# Mutating a minibinder against a Campylobacter N-acetyltransferase

The target is an N-acetyltransferase from an unclassified Campylobacter.

Target sequence: MGEKIHFNTDKASIVFESKRTYARLLTQSDFKALHEILSDERVMYNWGHGFSEAESKEWLLFQMQCFKLDGFCKFGVFNKTSQALMGCVGLNYEFIRLNNAFKERIVELGYIFSTQFWGQNYAFESTKACCEYAFNILNLKQIYALISADNTASIKLAKKLGMQEIGKNTLEKNELVFKLEHTKEK

Starting binder: MSLRQRIKNLYRYILDVILKQIDYYRQRIVDNDDEDSDEYKEDKRKLEFLKDMFHYFARAYFKLLSQ

A model of the two together, with the target as the first chain:
């Protein structure tokens, strides 16, 4: 993906924004704040544990490499008022298999937020902005969410975004597949 | 060093090798002015395969972390 396809690749540049938040690439200077979020077992419930410092470092480097390789990744989401890192929202390639179909590579929307910002609609606000970025700037035709069937909060968010449940991912135990299509445009 | 940590180190090594191969083929594609050549088309196919491998092994690695 070339530089002119990316709306903004500069270190301080905003990638997308909402009323109360903005998103940008994470850098090494964000690491301490990021690790505080990723080490929280409540935040990382669906990952099975809070991340160690080494795991958080590897996750950050992975997202940086994804951006280099794919032109998208999980971005840091910041509060416009306090400038605090609130969490991450973004896009990664993932793999699904629906029913008896062949394994398929898709673009997954995902998010992780500090517990300080739960219940205040920040996740919806920022993920909605990310969907618009995916469709209007990255020119993606569809995006997906892969959600454990017991993750009620994420299922509600996916439905609020207008995503439709299209099946189960047979590559994983108990994982639902949600899809959002960009049906606008000619 | 635990077996789990040895497996994590192996996945990290594999991912590093894949990334180096991606960089190699990306540079070859950038340097090749003839997009219709068999070499260009084959390098593009190899690059796409390597990207798939990167994401397969990266997924496996982070799934291992989640356990």
């Amino acid at each position: 993906m070339g530089e002119k396809i990316h709306f903004n690749t500069d270190k301080a540049s905003i990638v997308f924004e909402s009323k109360r938040t903005y998103a940008r690439l994470l850098t090494q200077s964000d690491f301490k704040a990021l690790h505080e979020i990723l080490s929280d077992e409540r935040v990382m419930y669906n990952w099975g544990h809070g991340f160690s410092e080494a795991e958080s470092k590897e996750w950050l480097l992975f997202q940086m490499q994804c951006f280099k390789l794919d032109g998208f990744c999980k971005f840091g989401v910041f509060n416009k008022t306090s400038q605090a890192l609130m969490g991450c929202v973004g896009l990664n390639y993932e793999f699904i298999r629906l029913n008896n179909a062949f394994k398929e590579r898709i673009v997954e929307l995902g998010y992780i937020f500090s517990t300080q910002f739960w219940g205040q609609n920040y996740a919806f606000e920022s993920t909605k902005a990310c969907c618009e970025y995916a469709f209007n700037i990255l020119n993606l035709k569809q995006i997906y969410a892969l959600i454990s069937a017991d993750n009620t909060a994420s299922i509600k968010l996916a439905k609020k975004l207008g995503m439709q449940e299209i099946g189960k991912n047979t590559l994983e135990k108990n994982e639902l597949v949600f899809k959002l299509e960009h049906t606008k445009e000619k | 060093m635990s077996l789990r940590q040895r497996i994590k180190n192996l996945y990290r090594y594999i991912l590093d090798v894949i990334l180096k191969q991606i960089d190699y083929y990306r540079q070859r594609i950038v340097d090749n002015d003839d997009e219709d050549s068999d070499e260009y088309k084959e390098d593009k196919r190899k690059l796409e395969f390597l990207k798939d491998m990167f994401h397969y092994f990266a997924r496996a690695y982070f799934k291992l972390l989640s356990q």

All structures and outcomes here are model predictions, and none has been checked by experiment.

## Trial 1: R26D and R59H

The predicted verdict on R26D with R59H is unchanged binding, so the starting design remains the incumbent. On the binder's first helix, Asp26 removes a positive charge near target Lys68 but makes no lasting contact. On the second, His59 trades arginine's salt bridges to target Glu94 and Glu172 for a hydrogen bond to Glu94. Either both effects are small or they cancel.

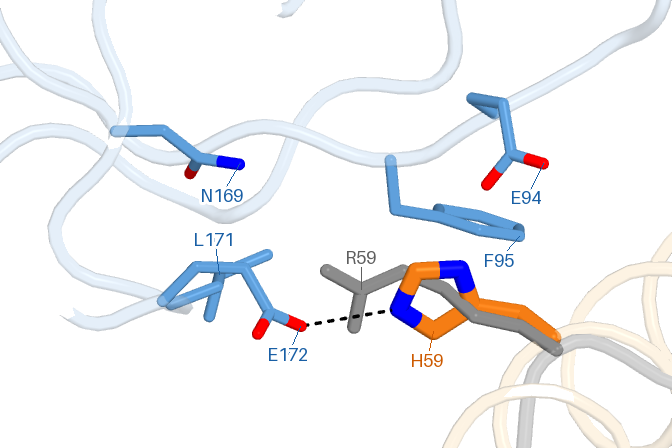
R59H beside target Glu94 and Glu172, with the old side chain gray, the new one orange and target residues blue. Only one of the repeated predictions is pictured each time, with dashes for its possible hydrogen bonds; some don't hold up in repeat predictions, and the text doesn't count them.

## Trial 2: D52V

The D52V variant is predicted to bind about as well and is not kept. Binder position 52 gives up its salt bridge to target Arg105 and rests against target Phe95 instead, while binder His55 gains a hydrogen bond to Arg105. The new contacts may offset the lost charge pair.

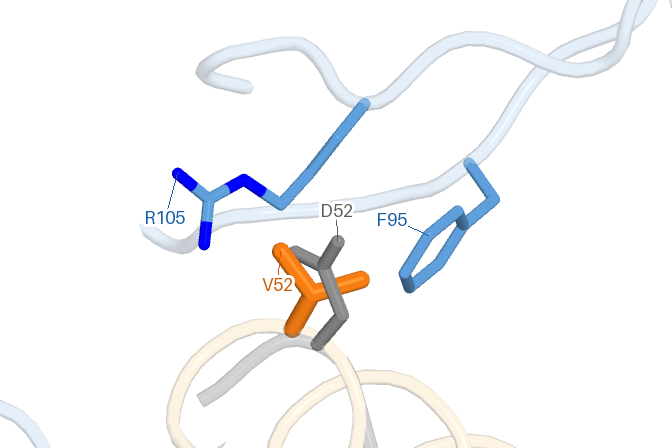
D52V with target Phe95 and Arg105.

## Trial 3: L19K and R26K

Against the incumbent, L19K with R26K is predicted to make a poorer binder, and the pair is dropped. Binder Leu19 normally lies against target Gln65, so lysine puts a charge at a packing contact, while Lys26 retains the positive charge that sat near target Lys68. Losing the leucine is a plausible cause, but there is no reliable bound structure to check.

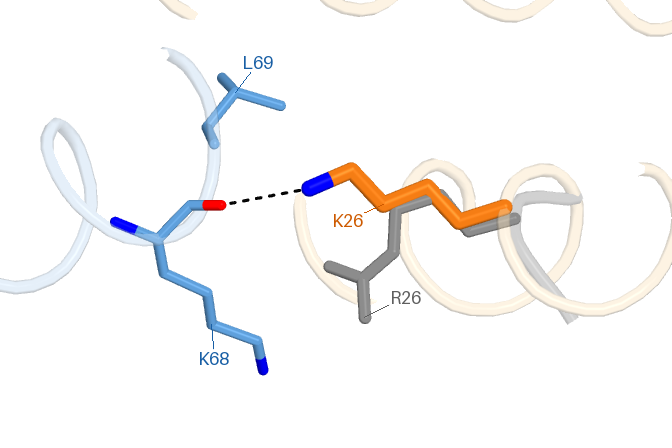
R26K near target Lys68 and Leu69.

## Trial 4: R59P

The computed verdict on R59P is unchanged binding, and the incumbent stays. Proline loses the salt bridges and simply touches target Glu94, while binder Phe54 and His55 pick up contacts, including with target Cys66 and Arg105 respectively. Since even proline, usually awkward in a helix, is tolerated, Arg59 looks dispensable.

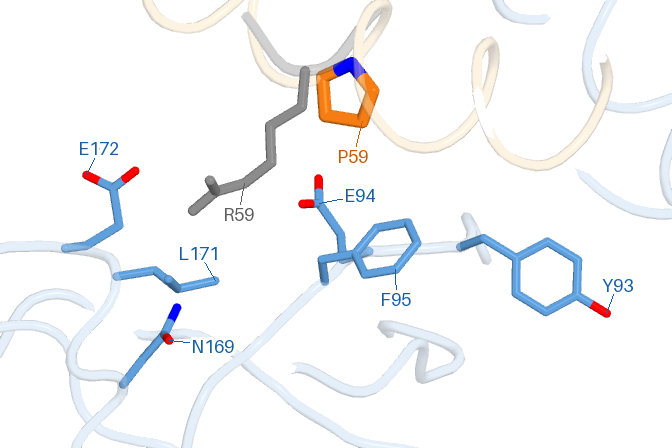
R59P with target Glu94, Phe95 and Glu172.

## Trial 5: R59Y, Y61L and F62Y

The R59Y, Y61L and F62Y variant is predicted to bind far worse and is discarded. It yields no dependable pose, so only the old contacts can guide us. Besides removing Arg59, it takes away binder Tyr61's hydrogen bond to target Glu58 and adds a hydroxyl to the ring nestled among target Trp47, Trp59 and Phe62. Burying an unpaired hydroxyl could be costly, but no mutation can be singled out.

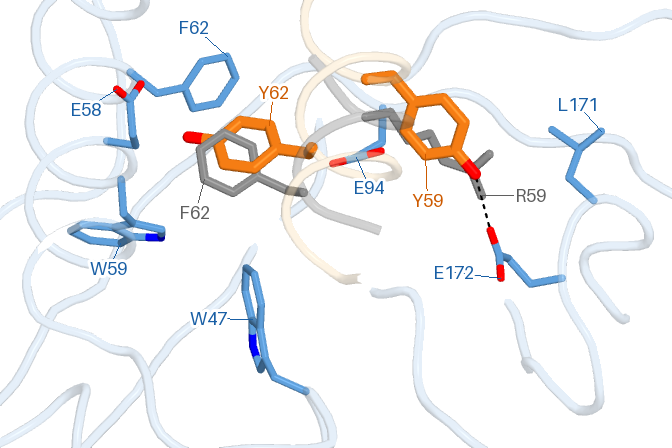
R59Y and F62Y with target Trp47, Trp59, Phe62 and Glu94.

## Trial 6: K51W, F62I and S66L

Together, K51W, F62I and S66L are expected to leave a much poorer binder, so none is kept. The model cannot place this variant with confidence. Isoleucine may fill the target's aromatic pocket less well than binder Phe62, leucine may crowd target Trp47 where binder Ser66 fits, and tryptophan adds bulk where binder Lys51 only grazes the target.

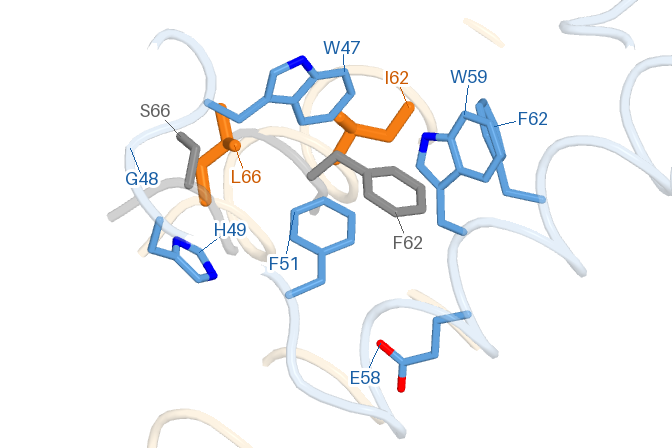
F62I and S66L with target Trp47, Phe51, Trp59 and Phe62.

## Trial 7: K51R

The modelled verdict on K51R is unchanged binding, so Lys51 stays. Arginine reaches much more of the target, forming a salt bridge to Asp70, hydrogen bonding to the Leu69 backbone and lying against Tyr93. It also approaches the target's positive Arg105, and that repulsion may cancel the gains.

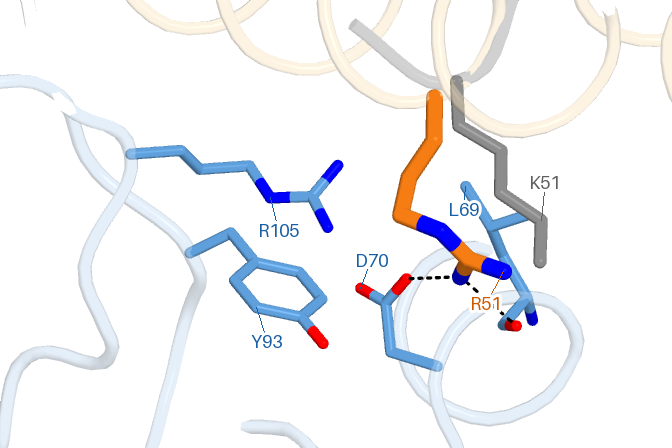
R51, from K51R, with target Leu69, Asp70, Tyr93 and Arg105.

## Trial 8: K8G, K51S and R59K

The K8G, K51S and R59K variant is predicted to bind worse and is set aside. The old contacts explain little, and no trustworthy pose emerges. Binder Lys8 and Lys51 only brush the target, and position 59 has tolerated bigger changes. Glycine might destabilize the first helix, but that is a guess.

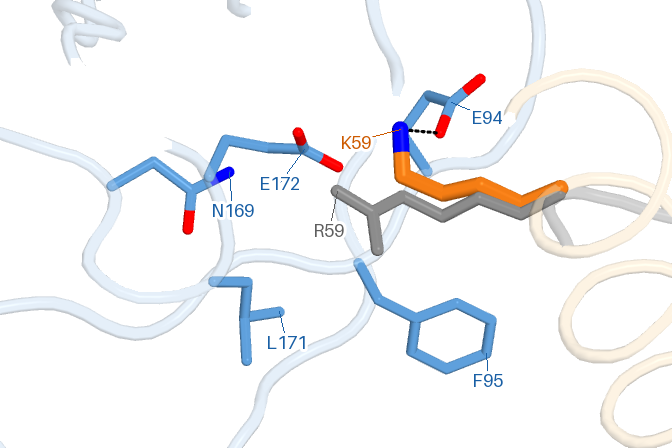
R59K with target Glu94 and Glu172.

## Trial 9: F62W

F62W is predicted to make a better binder and becomes the incumbent. Tryptophan keeps phenylalanine's contacts with target Trp47, Trp59 and Phe62 and extends to target Phe51 and Glu58. Elsewhere, binder Tyr56 gains a hydrogen bond to target Lys103, while binder Asp23 loses its salt bridge to target Lys68. This lone mutation suggests that the aromatic pocket has spare room, which the larger ring fills.

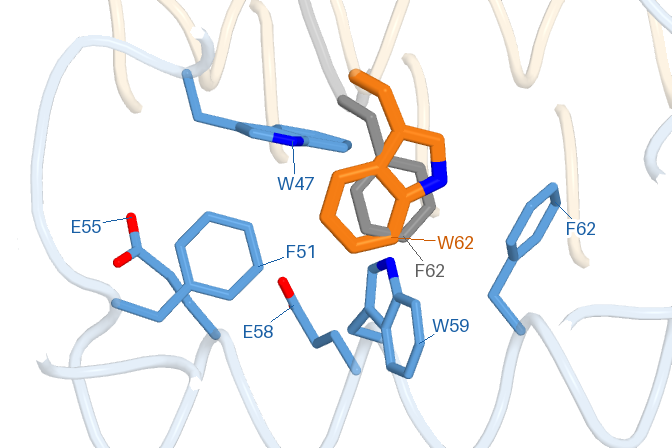
F62W among target Trp47, Phe51, Glu58, Trp59 and Phe62.

## Trial 10: R59S and K63R

The predicted verdict on R59S with K63R is improved binding, and both are carried forward. Binder Ser59 replaces the old salt bridges with a hydrogen bond to target Glu94. One helical turn along, Arg63 pairs with target Glu94, Glu172 and Glu175, where lysine reached only Glu172. Shortening residue 59 may clear the way for a better placed arginine, though neither mutation is tested alone.

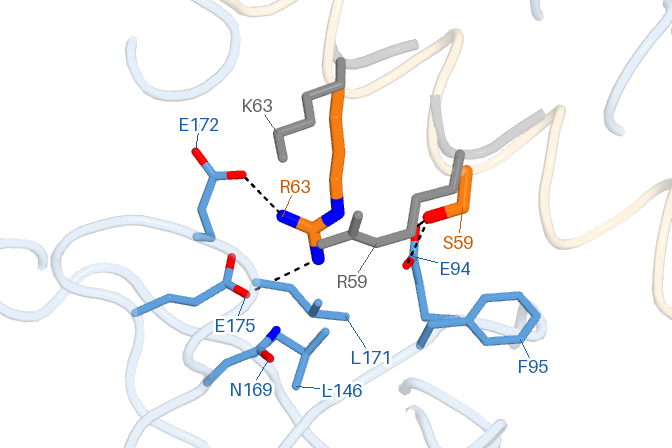
R59S and K63R with target Glu94, Phe95, Glu172 and Glu175.

## Trial 11: R4K, S59Y and S66A

The R4K, S59Y and S66A variant is expected to bind worse, so the incumbent holds. Binder position 4 has no stable contact either way. Tyr59 hydrogen bonds to target Glu172 instead of Glu94, Ala66 all but loses touch with target Trp47, and binder Tyr61 stops packing against target Glu58. Looser packing at this end of the helix could account for the decline.

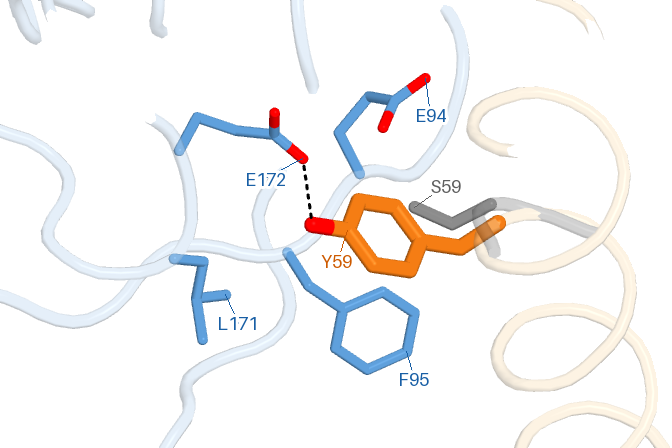
S59Y with target Glu94, Phe95 and Glu172.

## Trial 12: K44V

Against the incumbent, K44V leaves predicted binding about the same and is not adopted. Neither side chain at this second-helix position makes steady contact with the target, which fits the lack of effect.

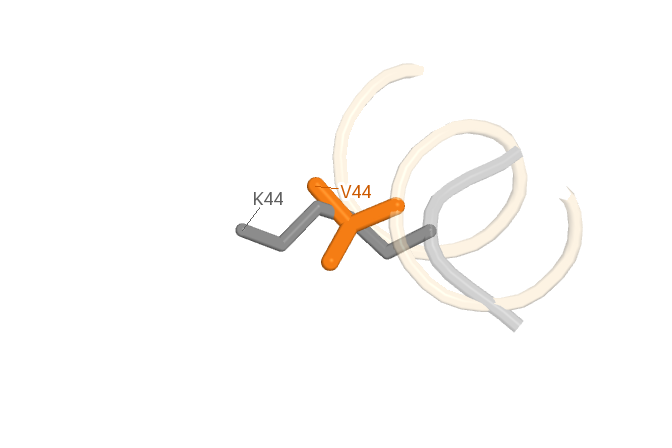
K44V, with no target residue close enough to draw.

## Trial 13: K51E and Y61G

The computed verdict on K51E with Y61G is greatly reduced binding, and both are dropped. No convincing complex is found. Glycine removes binder Tyr61's packing and hydrogen bond with target Glu58 and may weaken the helix, while Glu51 could be repelled by target Asp70. Both trials that replace Tyr61 fare very badly, though each includes other mutations.

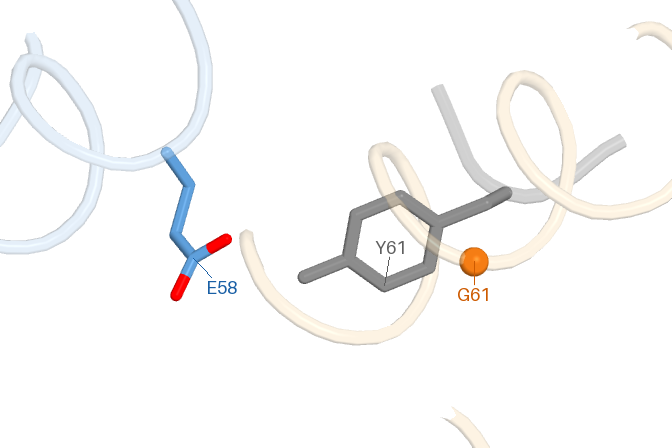
Y61G beside target Glu58.

## Trial 14: L15M, D52V and F54Y

The L15M, D52V and F54Y variant is predicted to bind better and takes over as incumbent. Binder Met15 makes no steady target contact, and Tyr54 lies against target Phe62 and Leu69 just as phenylalanine did. Val52 gives up the salt bridge to target Arg105, but binder Glu48 takes it over, and binder His55 gains a hydrogen bond to Arg105 and packing against target Asp70. This rearrangement may help, yet D52V alone was neutral in the starting design, so the credit stays with the combination.

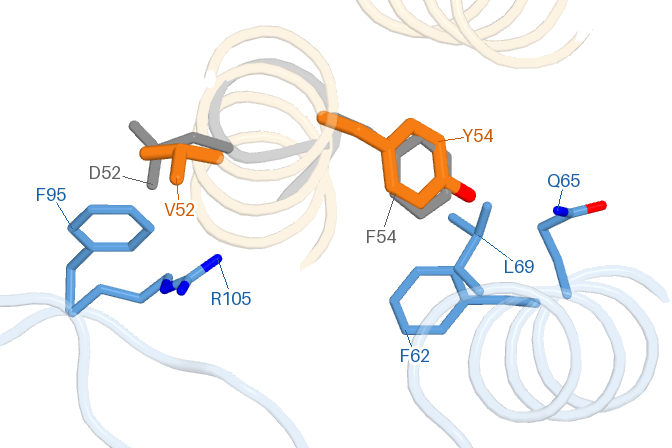
F54Y and D52V with target Phe62, Leu69, Phe95 and Arg105.

## Trial 15: H55K

H55K is predicted to leave a far poorer binder, so His55 stays. The histidine hydrogen bonds to target Asp70 and Arg105 and nestles against both, along with target Tyr93. Lysine forms a salt bridge to Asp70 and still touches Tyr93, but loses Arg105, while binder Arg63 lets go of target Glu175. The site probably suits a compact ring that can both donate and accept hydrogen bonds, whereas lysine only donates and brings positive charge toward Arg105.

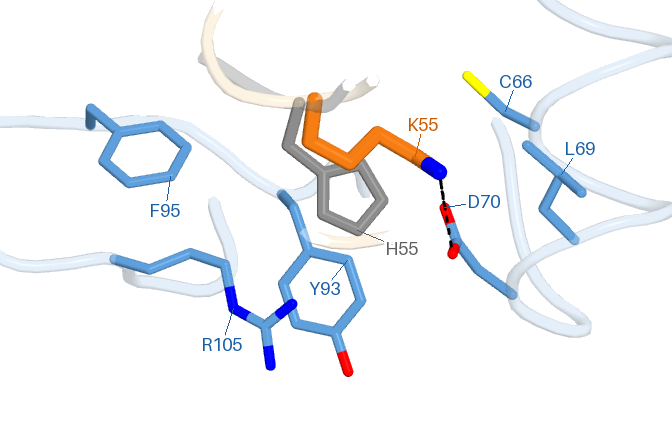
H55K with target Asp70, Tyr93 and Arg105.

## Trial 16: Q5E and R26M

The modelled verdict on Q5E with R26M is unchanged binding, and the incumbent stands. Neither of these first-helix positions holds a contact with the target before or after, so little change is unsurprising.

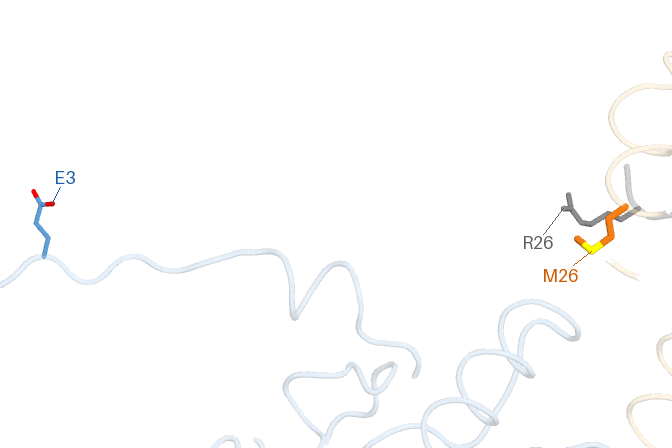
R26M with target Glu3.

## What the predictions favor

The best design comes from trial 14 and carries L15M, D52V, F54Y, R59S, F62W and K63R. It is predicted to bind far better than the start, with a confidently modelled interface.

Final binder: MSLRQRIKNLYRYIMDVILKQIDYYRQRIVDNDDEDSDEYKEDKRKLEFLKVMYHYFASAYWRLLSQ

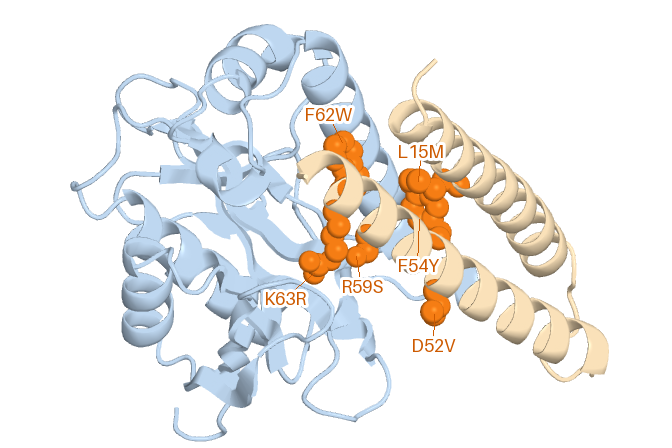
The final complex, with the target pale blue, the binder pale orange and side chains that differ from the start as orange spheres.

The binder's second helix carries most of the interface, and the clearest evidence concerns two positions. The predictions favor tryptophan at 62, filling the pocket of target Trp47, Phe51, Trp59 and Phe62, and histidine at 55, bridging target Asp70 and Arg105.

With less certainty, they favor Arg63 facing the target's Glu94, Glu172 and Glu175, with a small Ser59 beside it. The best design also places binder Tyr61 on target Glu58, Ser66 on Trp47, Tyr56 on Phe95 and Lys103, Glu48 on Arg105, and an aromatic residue 54 on Phe62 and Leu69. From the first helix, binder Arg12 pairs with target Glu58, while Leu19 and Ile22 rest on target Gln65 and Leu69.

Avoid lysine at binder position 55, and be wary of replacing Tyr61, Ser66 or Leu19, or of putting tyrosine or isoleucine at 62, although those changes appear only in combinations. Mutations at noncontacting positions such as 5 and 44 bring no predicted gain, and neither does an extra salt bridge from position 51 that comes with a like charge nearby.